# Changing an antibody Fv against 2-amino-4-hydroxy-6-hydroxymethyldihydropteridine pyrophosphokinase

Target sequence: MSLDNTTAYLLLGGNLGNRVQNLKDAIAFLAQDAGEIIAQSAVYETAAWGKTDQPAFLNQAVAIETQLTALELLEKALNIEEKLGRIRLEKWGERLIDIDLILFGEEIINIESKLNIPHPYMQDRKFVMKPLAEIAPNVIHPILKKTIFELNCNILDDLNVIKIH

Starting Fv, numbered sequentially along each chain: VH: EVQLVESGGGVVQPGGSLRLSCAVSGFTVSKVEMHWVRQAPGKGLDWVSLIRYDSGEKYYADSVKGRFTISRDSSKNSLYLQMNSLRTEDTALYYCAKSILRGKLGRPLGLDIWGQGTMVTVSS VL: DIQMTQSPSSLSASVGDRVTITCRASQSIHFFLNWYQQKPGKAPKLLIYVASLLASGVPSRFSGSGSGTDFTLTISSLQPEDFATYYCQQDSESPGTFGPGTKVDIK

A model of the two together, with the target as the first chain:
Amino acid sequence: MSLDNTTAYLLLGGNLGNRVQNLKDAIAFLAQDAGEIIAQSAVYETAAWGKTDQPAFLNQAVAIETQLTALELLEKALNIEEKLGRIRLEKWGERLIDIDLILFGEEIINIESKLNIPHPYMQDRKFVMKPLAEIAPNVIHPILKKTIFELNCNILDDLNVIKIH
Amino acid sequence: EVQLVESGGGVVQPGGSLRLSCAVSGFTVSKVEMHWVRQAPGKGLDWVSLIRYDSGEKYYADSVKGRFTISRDSSKNSLYLQMNSLRTEDTALYYCAKSILRGKLGRPLGLDIWGQGTMVTVSS
Amino acid sequence: DIQMTQSPSSLSASVGDRVTITCRASQSIHFFLNWYQQKPGKAPKLLIYVASLLASGVPSRFSGSGSGTDFTLTISSLQPEDFATYYCQQDSESPGTFGPGTKVDIK
Repeated sequence: MSLDNTTAYLLLGGNLGNRVQNLKDAIAFLAQDAGEIIAQSAVYETAAWGKTDQPAFLNQAVAIETQLTALELLEKALNIEEKLGRIRLEKWGERLIDIDLILFGEEIINIESKLNIPHPYMQDRKFVMKPLAEIAPNVIHPILKKTIFELNCNILDDLNVIKIH
Repeated sequence: EVQLVESGGGVVQPGGSLRLSCAVSGFTVSKVEMHWVRQAPGKGLDWVSLIRYDSGEKYYADSVKGRFTISRDSSKNSLYLQMNSLRTEDTALYYCAKSILRGKLGRPLGLDIWGQGTMVTVSS
Repeated sequence: DIQMTQSPSSLSASVGDRVTITCRASQSIHFFLNWYQQKPGKAPKLLIYVASLLASGVPSRFSGSGSGTDFTLTISSLQPEDFATYYCQQDSESPGTFGPGTKVDIK
């Protein structure tokens, strides 16, 4: 274990309940259980995936300075999701809170479908890249060797991602 | 309501073929990771195959590789298992099941919804 | 393939007893371990995933712990409806192998 902290980047999201409060609560649990929150993006709103009768998603990127490994951080994130409420969702789309690991320092980690860092398609997803570029524009993607700012500028995804806070 | 209903089981001779179906309701079959798991009478659970929601990549237990093919049909919202060159040791109750998906980027976890199973008996 | 073993293969216990079942993987699976309960004539039911997280609707008397290669399912106060066979399963990698099961009989 290194004595130094690692900066990890997380994407928080959800479309159920008090969406803003759920994001705030998730950040509070992360600060308690996982490390120091060193940056938060604005809150962004996107349309729900695949169902027009679902509430829109809110997404927020956070940067955390942590002494945990990426797997330990994933375990904490899964626990926080459970603490904030488990809702058995119809096939897709409706979630109380999701906490996704996007980047963990410069590490490249692949545990089949369980943990992939960097996420292999993050650069194609505006709901990931727009909030991430707000707080980490100069971070270099360890595989693509481009900054988050550059990757965000090149996104072809036309989904509306609108800042609301 | 989320529901999985298997069908297509039966009695066949060694070397025969069967196609199992799993009718999916309450969610779209291509949007979750789907599994086949079997259980021989009086025995434990034996994982058979999966198909990933994202890539559609397929995985098989060594004991069935080359003989079984998993597939899905979104228009019928169904999962299938084509079983060829059946052996007596393939005799089992066959379940379809779906994984939990977590995260906006879709991380599969444990198998939270199971069907009731369809019985396959391979005997001479 | 990752081999999973369970201990004991069977046990008998009284209502109210604390029951502990262990599961061991042939190599590290980190925390990617699930526990299932199966009653006779029924499909398996997910109890615990990610080694320690309770599935929806599972009573709090069930708990899971462990990481790496050694894992434990605990029933803190056994109830009559807990008569069943319990299976662990790793899903760290394909194939997602199951343990051989532990049968719990109520005295």

All structures and binding effects described here were computed, not observed.

## Round 1: heavy Pro108Thr

In CDR-H3, heavy Pro108 rested against target Ser113 and hydrogen-bonded through its backbone to Lys114. Predicted affinity improved, and Pro108Thr became the incumbent. Threonine kept both contacts and added backbone and side-chain hydrogen bonds to Ser113, probably because it offers the amide hydrogen and hydroxyl that proline lacks.

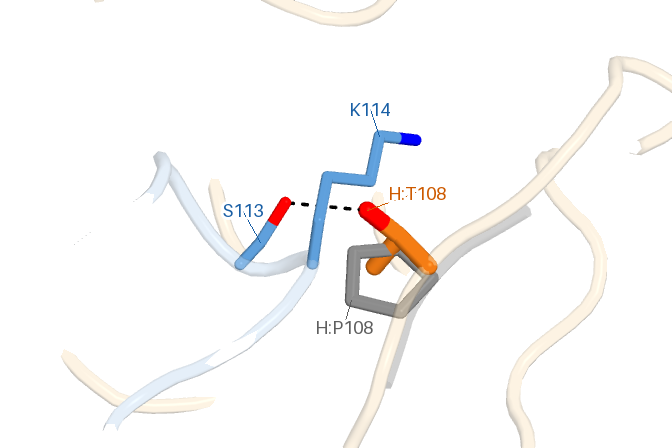
Heavy Pro108Thr beside Ser113 and Lys114, with the old side chain gray, the new one orange and target residues blue. The close-ups each come from a single predicted structure, whose polar contacts are dashed; the text follows the consensus of the predictions, so the two can differ.

## Round 2: heavy Gly103Lys/light Phe32Pro

Heavy Gly103 (CDR-H3) grazed target Arg95, Asp98 and Asp100, while light Phe32 (CDR-L1) packed against Leu71, Leu74, Ile111 and Lys114. The changes made a far looser predicted partner and were dropped. No reliable pose emerged. Crowding by lysine or loss of the aromatic ring could have been responsible.

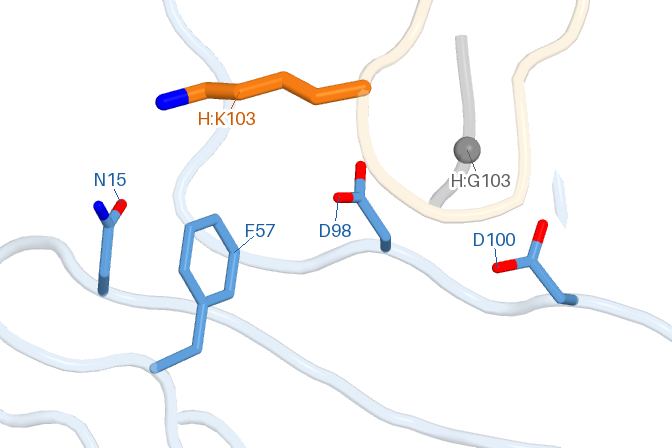
Heavy Gly103Lys, laid onto the earlier pose, near target Asn15, Phe57, Asp98 and Asp100.

## Round 3: heavy Leu105Arg

Heavy Leu105 (CDR-H3) lay against target Asp100, Ile102, His119 and Val128. After the change, the binder was predicted to hold more loosely than the incumbent, which stayed. Arginine retained only the His119 packing and approached target Arg125. Lost hydrophobic contact and charge repulsion likely both contributed.

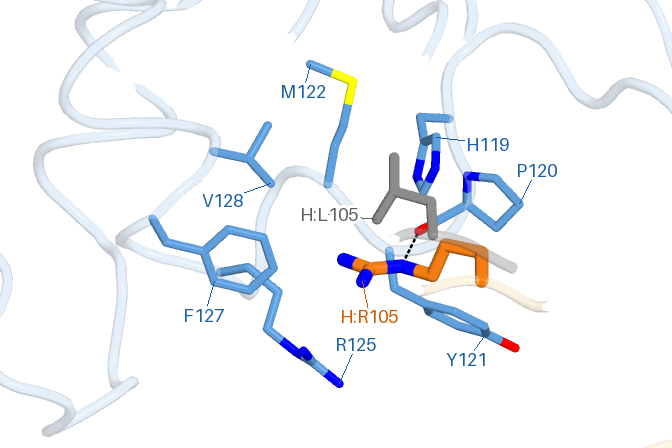
Heavy Leu105Arg near target His119, Arg125 and Val128.

## Round 4: heavy Gly103Tyr/Thr108Val

Heavy Gly103 made only glancing contact, whereas Thr108 bonded to target Ser113 and Lys114. This pair worsened modelled binding greatly and was discarded. Tyrosine reached target Trp49, valine lost the hydroxyl bond to Ser113, and heavy Lys104 lost its backbone bond to Asp100. Bulk at 103 may have displaced the loop, although neither change was tested alone.

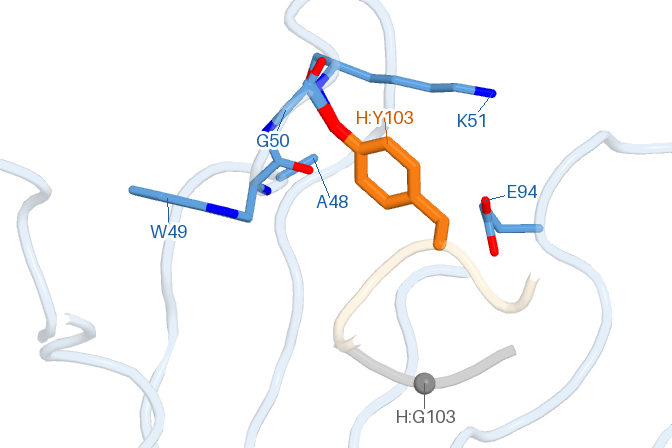
Heavy Gly103Tyr near target Ala48, Trp49 and Gly50, with the old binder laid onto the new pose.

## Round 5: light Phe31Glu

Light Phe31 (CDR-L1) covered the target's helical residues Leu71, Leu74 and Glu75. Predicted affinity was severely compromised, so phenylalanine stayed. Glutamate gave up that packing and put a negative charge beside Glu75, apparently a poor match for a greasy patch with an acidic rim.

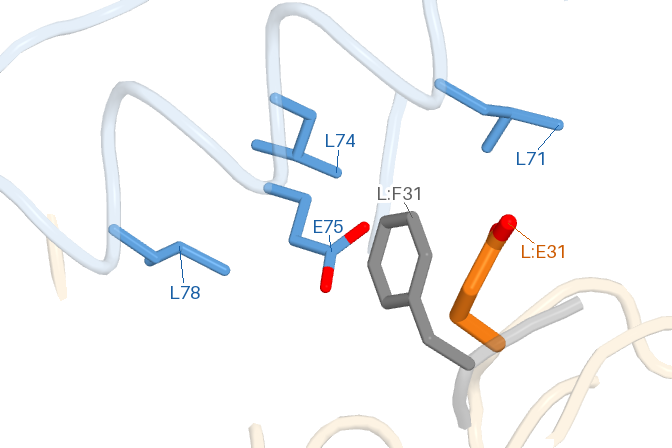
Light Phe31Glu facing target Leu71, Leu74, Glu75 and Leu78.

## Round 6: light Phe31Ala/Asp91Gln

Light Phe31 covered the same helix, and Asp91 (CDR-L3) formed a salt bridge and backbone hydrogen bond with target Lys114. The variant was modelled as a much looser partner and was rejected. It had no dependable pose. Alanine removed hydrophobic surface and glutamine removed a complementary charge; either loss might have mattered.

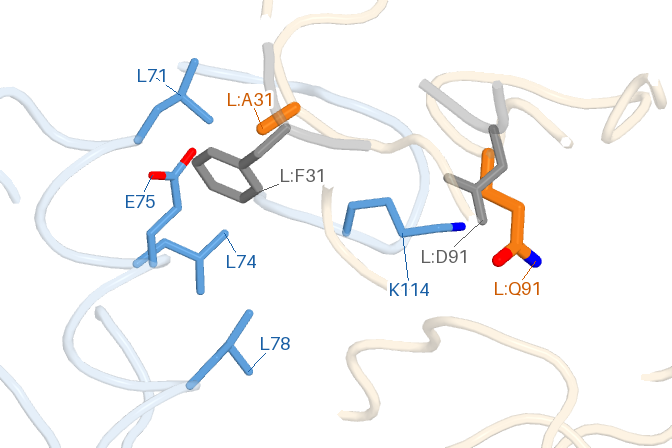
Light Phe31Ala/Asp91Gln near target Leu71, Leu74, Glu75 and Lys114.

## Round 7: light Leu54Arg

Light Leu54 (CDR-L2) only brushed target Glu82. With arginine, the predicted hold was about as tight as the incumbent's, and the change was not kept. The new charge approached target Arg86, but this peripheral position was perhaps exposed enough for water to screen the repulsion.

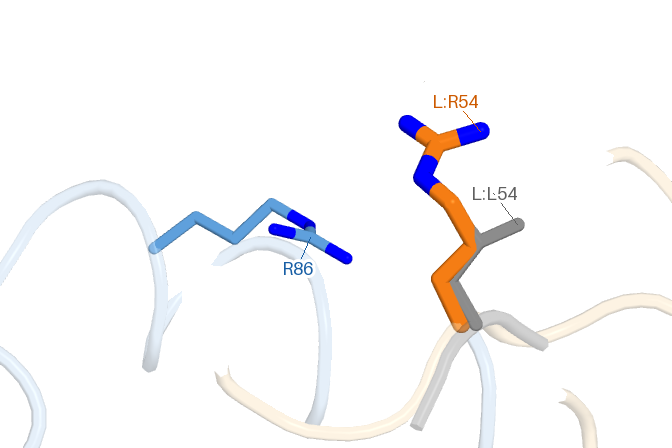
Light Leu54Arg beside target Arg86.

## Round 8: light Phe31Ile/Phe32Arg

These neighboring light-chain rings both contacted target Leu71 and Leu74. Replacing them sharply worsened computed binding, and the incumbent stood. The pose was too uncertain to interpret. Branched isoleucine may have fitted poorly, or arginine may have been unsuited to the leucines and nearby target Lys114.

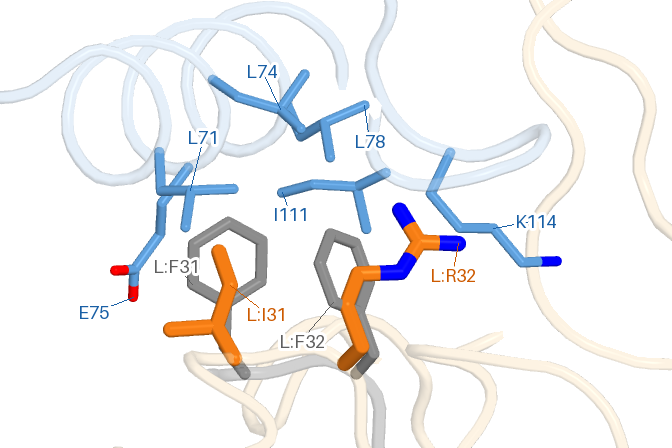
Light Phe31Ile/Phe32Arg near target Leu71, Leu74, Ile111 and Lys114.

## Round 9: heavy Leu105Phe/Arg107Tyr

Heavy Leu105 contacted target Asp100, Ile102, His119 and Val128. Heavy Arg107, also in CDR-H3, touched Leu74 and Lys114 and formed salt bridges with Glu81 and Asp100. Predicted affinity improved, making this pair the new incumbent.

Phenylalanine packed against target Ile102, His119 and Met122. Tyrosine lay along Ser113, Lys114, Leu115 and His119 and hydrogen-bonded to the Asn116 backbone. Heavy Arg102 also gained contacts with target Leu78 and the Ile99 backbone. The added packing plausibly outweighed the lost salt bridges, but credit could not be assigned to either ring alone.

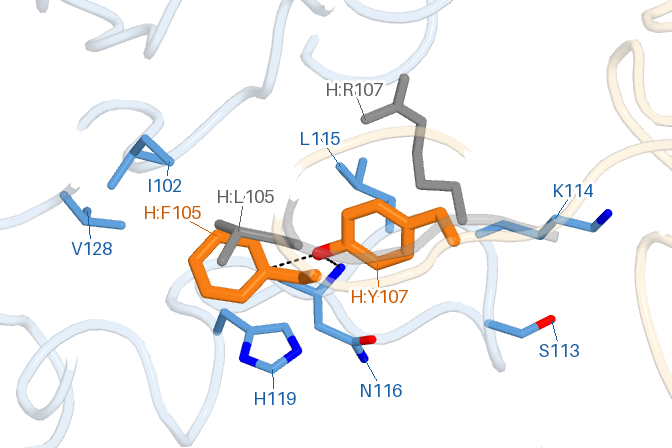
Heavy Leu105Phe/Arg107Tyr among target Ile102, Leu115, Asn116 and His119.

## Round 10: heavy Lys104Val/light Glu93Ser

Heavy Lys104 (CDR-H3) packed against target Phe57 and Phe127 and hydrogen-bonded to Asn59 and Asp100. Light Glu93 (CDR-L3) had no lasting contact. The variant was an essentially unchanged partner in the model and was set aside. Valine touched target Leu11 and Phe127 and kept the backbone bond to Asp100, while serine merely skimmed Glu112. Nonpolar contact at 104 seemed more important than charge.

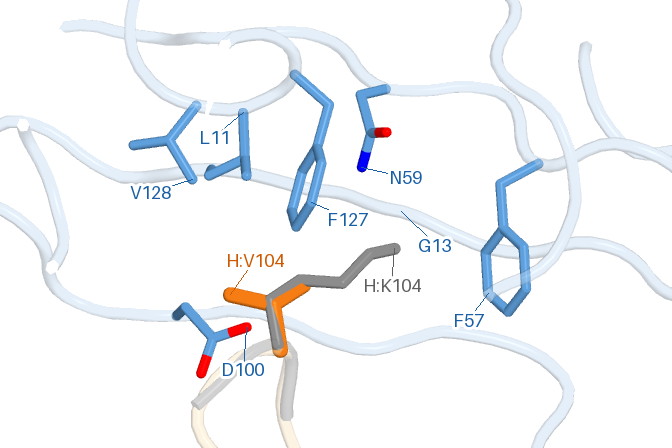
Heavy Lys104Val near target Leu11, Phe57, Asn59, Asp100 and Phe127.

## Round 11: heavy Lys31Asp

Heavy Lys31 (CDR-H1) did not steadily touch the target. After the charge reversal, the binder was expected to hold about as tightly as the incumbent, which remained. Aspartate also made no steady contact, probably explaining the tolerance, although heavy Arg52 lost its salt bridge to target Glu112.

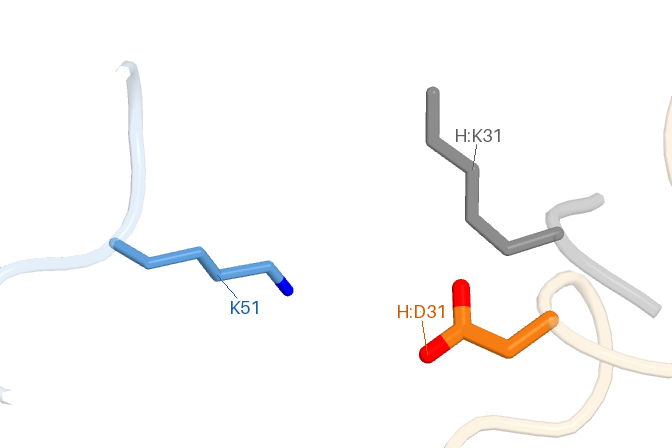
Heavy Lys31Asp shown with target Lys51.

## Round 12: heavy Leu109Val/light Tyr49Lys

Heavy Leu109 (CDR-H3) grazed target Lys114, and the light framework residue Tyr49 hydrogen-bonded to Glu82. These changes left predicted binding much as it was and were not adopted. Valine stayed marginal, and lysine formed a salt bridge with Glu82, apparently an even exchange of polar contacts.

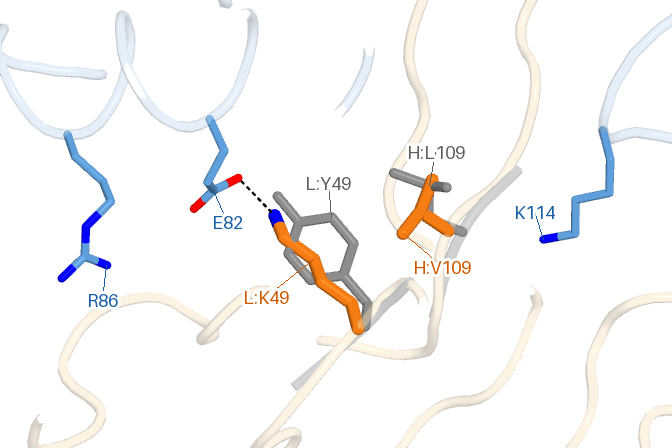
Heavy Leu109Val/light Tyr49Lys near target Glu82, Arg86 and Lys114.

## Round 13: light Phe31Met/Tyr49Glu

Light Phe31 packed on the target's Leu71 helix, and Tyr49 bonded to Glu82. Predicted affinity was essentially unaltered, so the incumbent stayed. Methionine preserved contact with target Leu71, Leu74 and Glu75, suggesting that a long, flexible hydrophobe could replace the ring. Glutamate paired with target Arg95, so position 49 had found a partner with either charge.

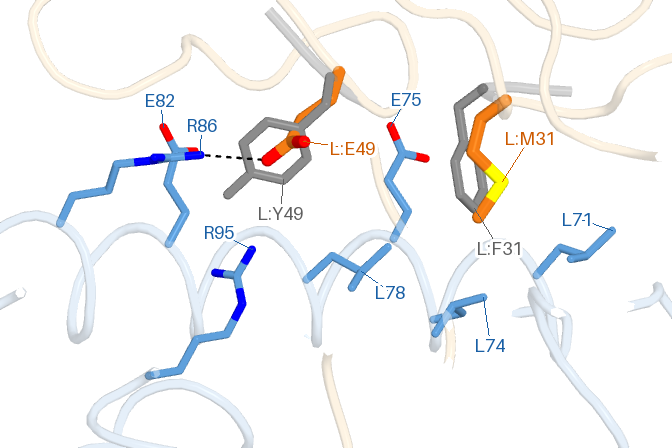
Light Phe31Met/Tyr49Glu near target Leu71, Leu74, Glu82 and Arg95.

## Round 14: heavy Lys98Arg/Lys104Val

Heavy Lys98, at the base of CDR-H3, lacked steady contacts, while Lys104 engaged target Phe57, Asn59, Asp100 and Phe127. The variant was predicted to be a comparable partner and was not retained. Arginine gained no steady contact. Valine again touched target Leu11 and Phe127 and preserved the backbone bond to Asp100, which likely compensated for losing lysine.

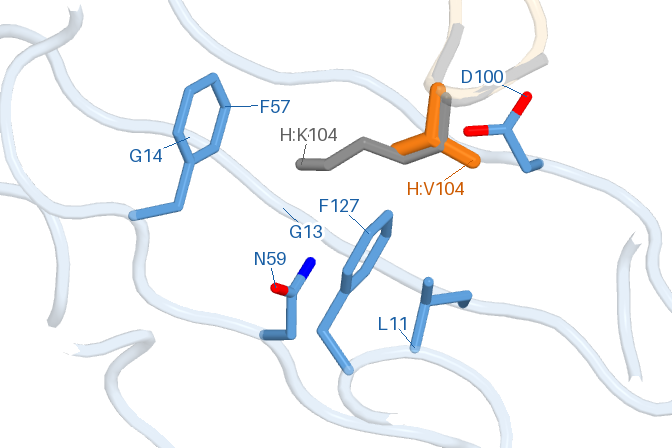
Heavy Lys104Val near target Leu11, Phe57, Asp100 and Phe127.

## Round 15: light Ser92Leu/Gly96Tyr

In CDR-L3, light Ser92 brushed target Ile111 and Glu112, and Gly96 had no stable contact. After these changes, the binder was predicted to hold more tightly than the incumbent and replaced it. Leucine only grazed target Ile111 and Lys114, and tyrosine only Glu112 and Ser113. Heavy Thr108 gained a hydrogen bond to Lys114, but that had also appeared in round 12 without benefit. The contacts did not explain the gain.

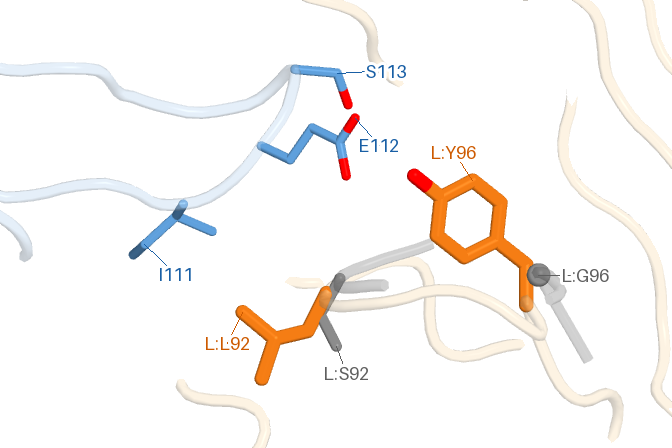
Light Ser92Leu/Gly96Tyr beside target Ile111, Glu112 and Ser113.

## The resulting design

The best design combined heavy Leu105Phe/Arg107Tyr/Pro108Thr with light Ser92Leu/Gly96Tyr. It had a confidently modelled interface and was predicted to bind far better than the starting Fv.

Final sequence: VH: EVQLVESGGGVVQPGGSLRLSCAVSGFTVSKVEMHWVRQAPGKGLDWVSLIRYDSGEKYYADSVKGRFTISRDSSKNSLYLQMNSLRTEDTALYYCAKSILRGKFGYTLGLDIWGQGTMVTVSS VL: DIQMTQSPSSLSASVGDRVTITCRASQSIHFFLNWYQQKPGKAPKLLIYVASLLASGVPSRFSGSGSGTDFTLTISSLQPEDFATYYCQQDLESPYTFGPGTKVDIK

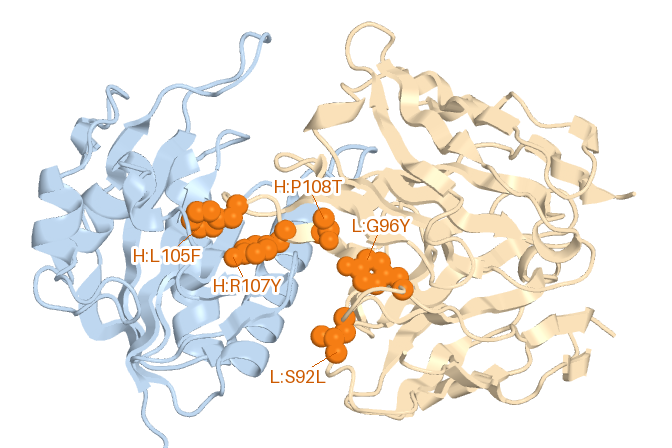
The final complex, with the target pale blue, the binder pale orange and changed side chains as orange spheres.

## What the target wants

In CDR-H3, the predictions favored heavy Thr108 bonding to target Ser113, together with aromatic residues at heavy 105 and 107 around His119. Heavy 104 accepted lysine or valine against target Phe127. Heavy Arg102 paired with target Glu81 and Asp100 but was never varied.

On the light chain, they favored phenylalanine or methionine at 31 and phenylalanine at 32 against the target's leucine patch, with Asp91 facing Lys114. Leu92 and Tyr96 helped as a pair, for unclear reasons. Light 49 and 54 and heavy 31 tolerated changes of charge.

The models argued most directly against glutamate at light 31 and arginine at heavy 105, both of which traded hydrophobic packing for a nearby like charge. Enlarging heavy Gly103 or replacing light Phe32 or Asp91 also looked risky, although each was tested only alongside another change.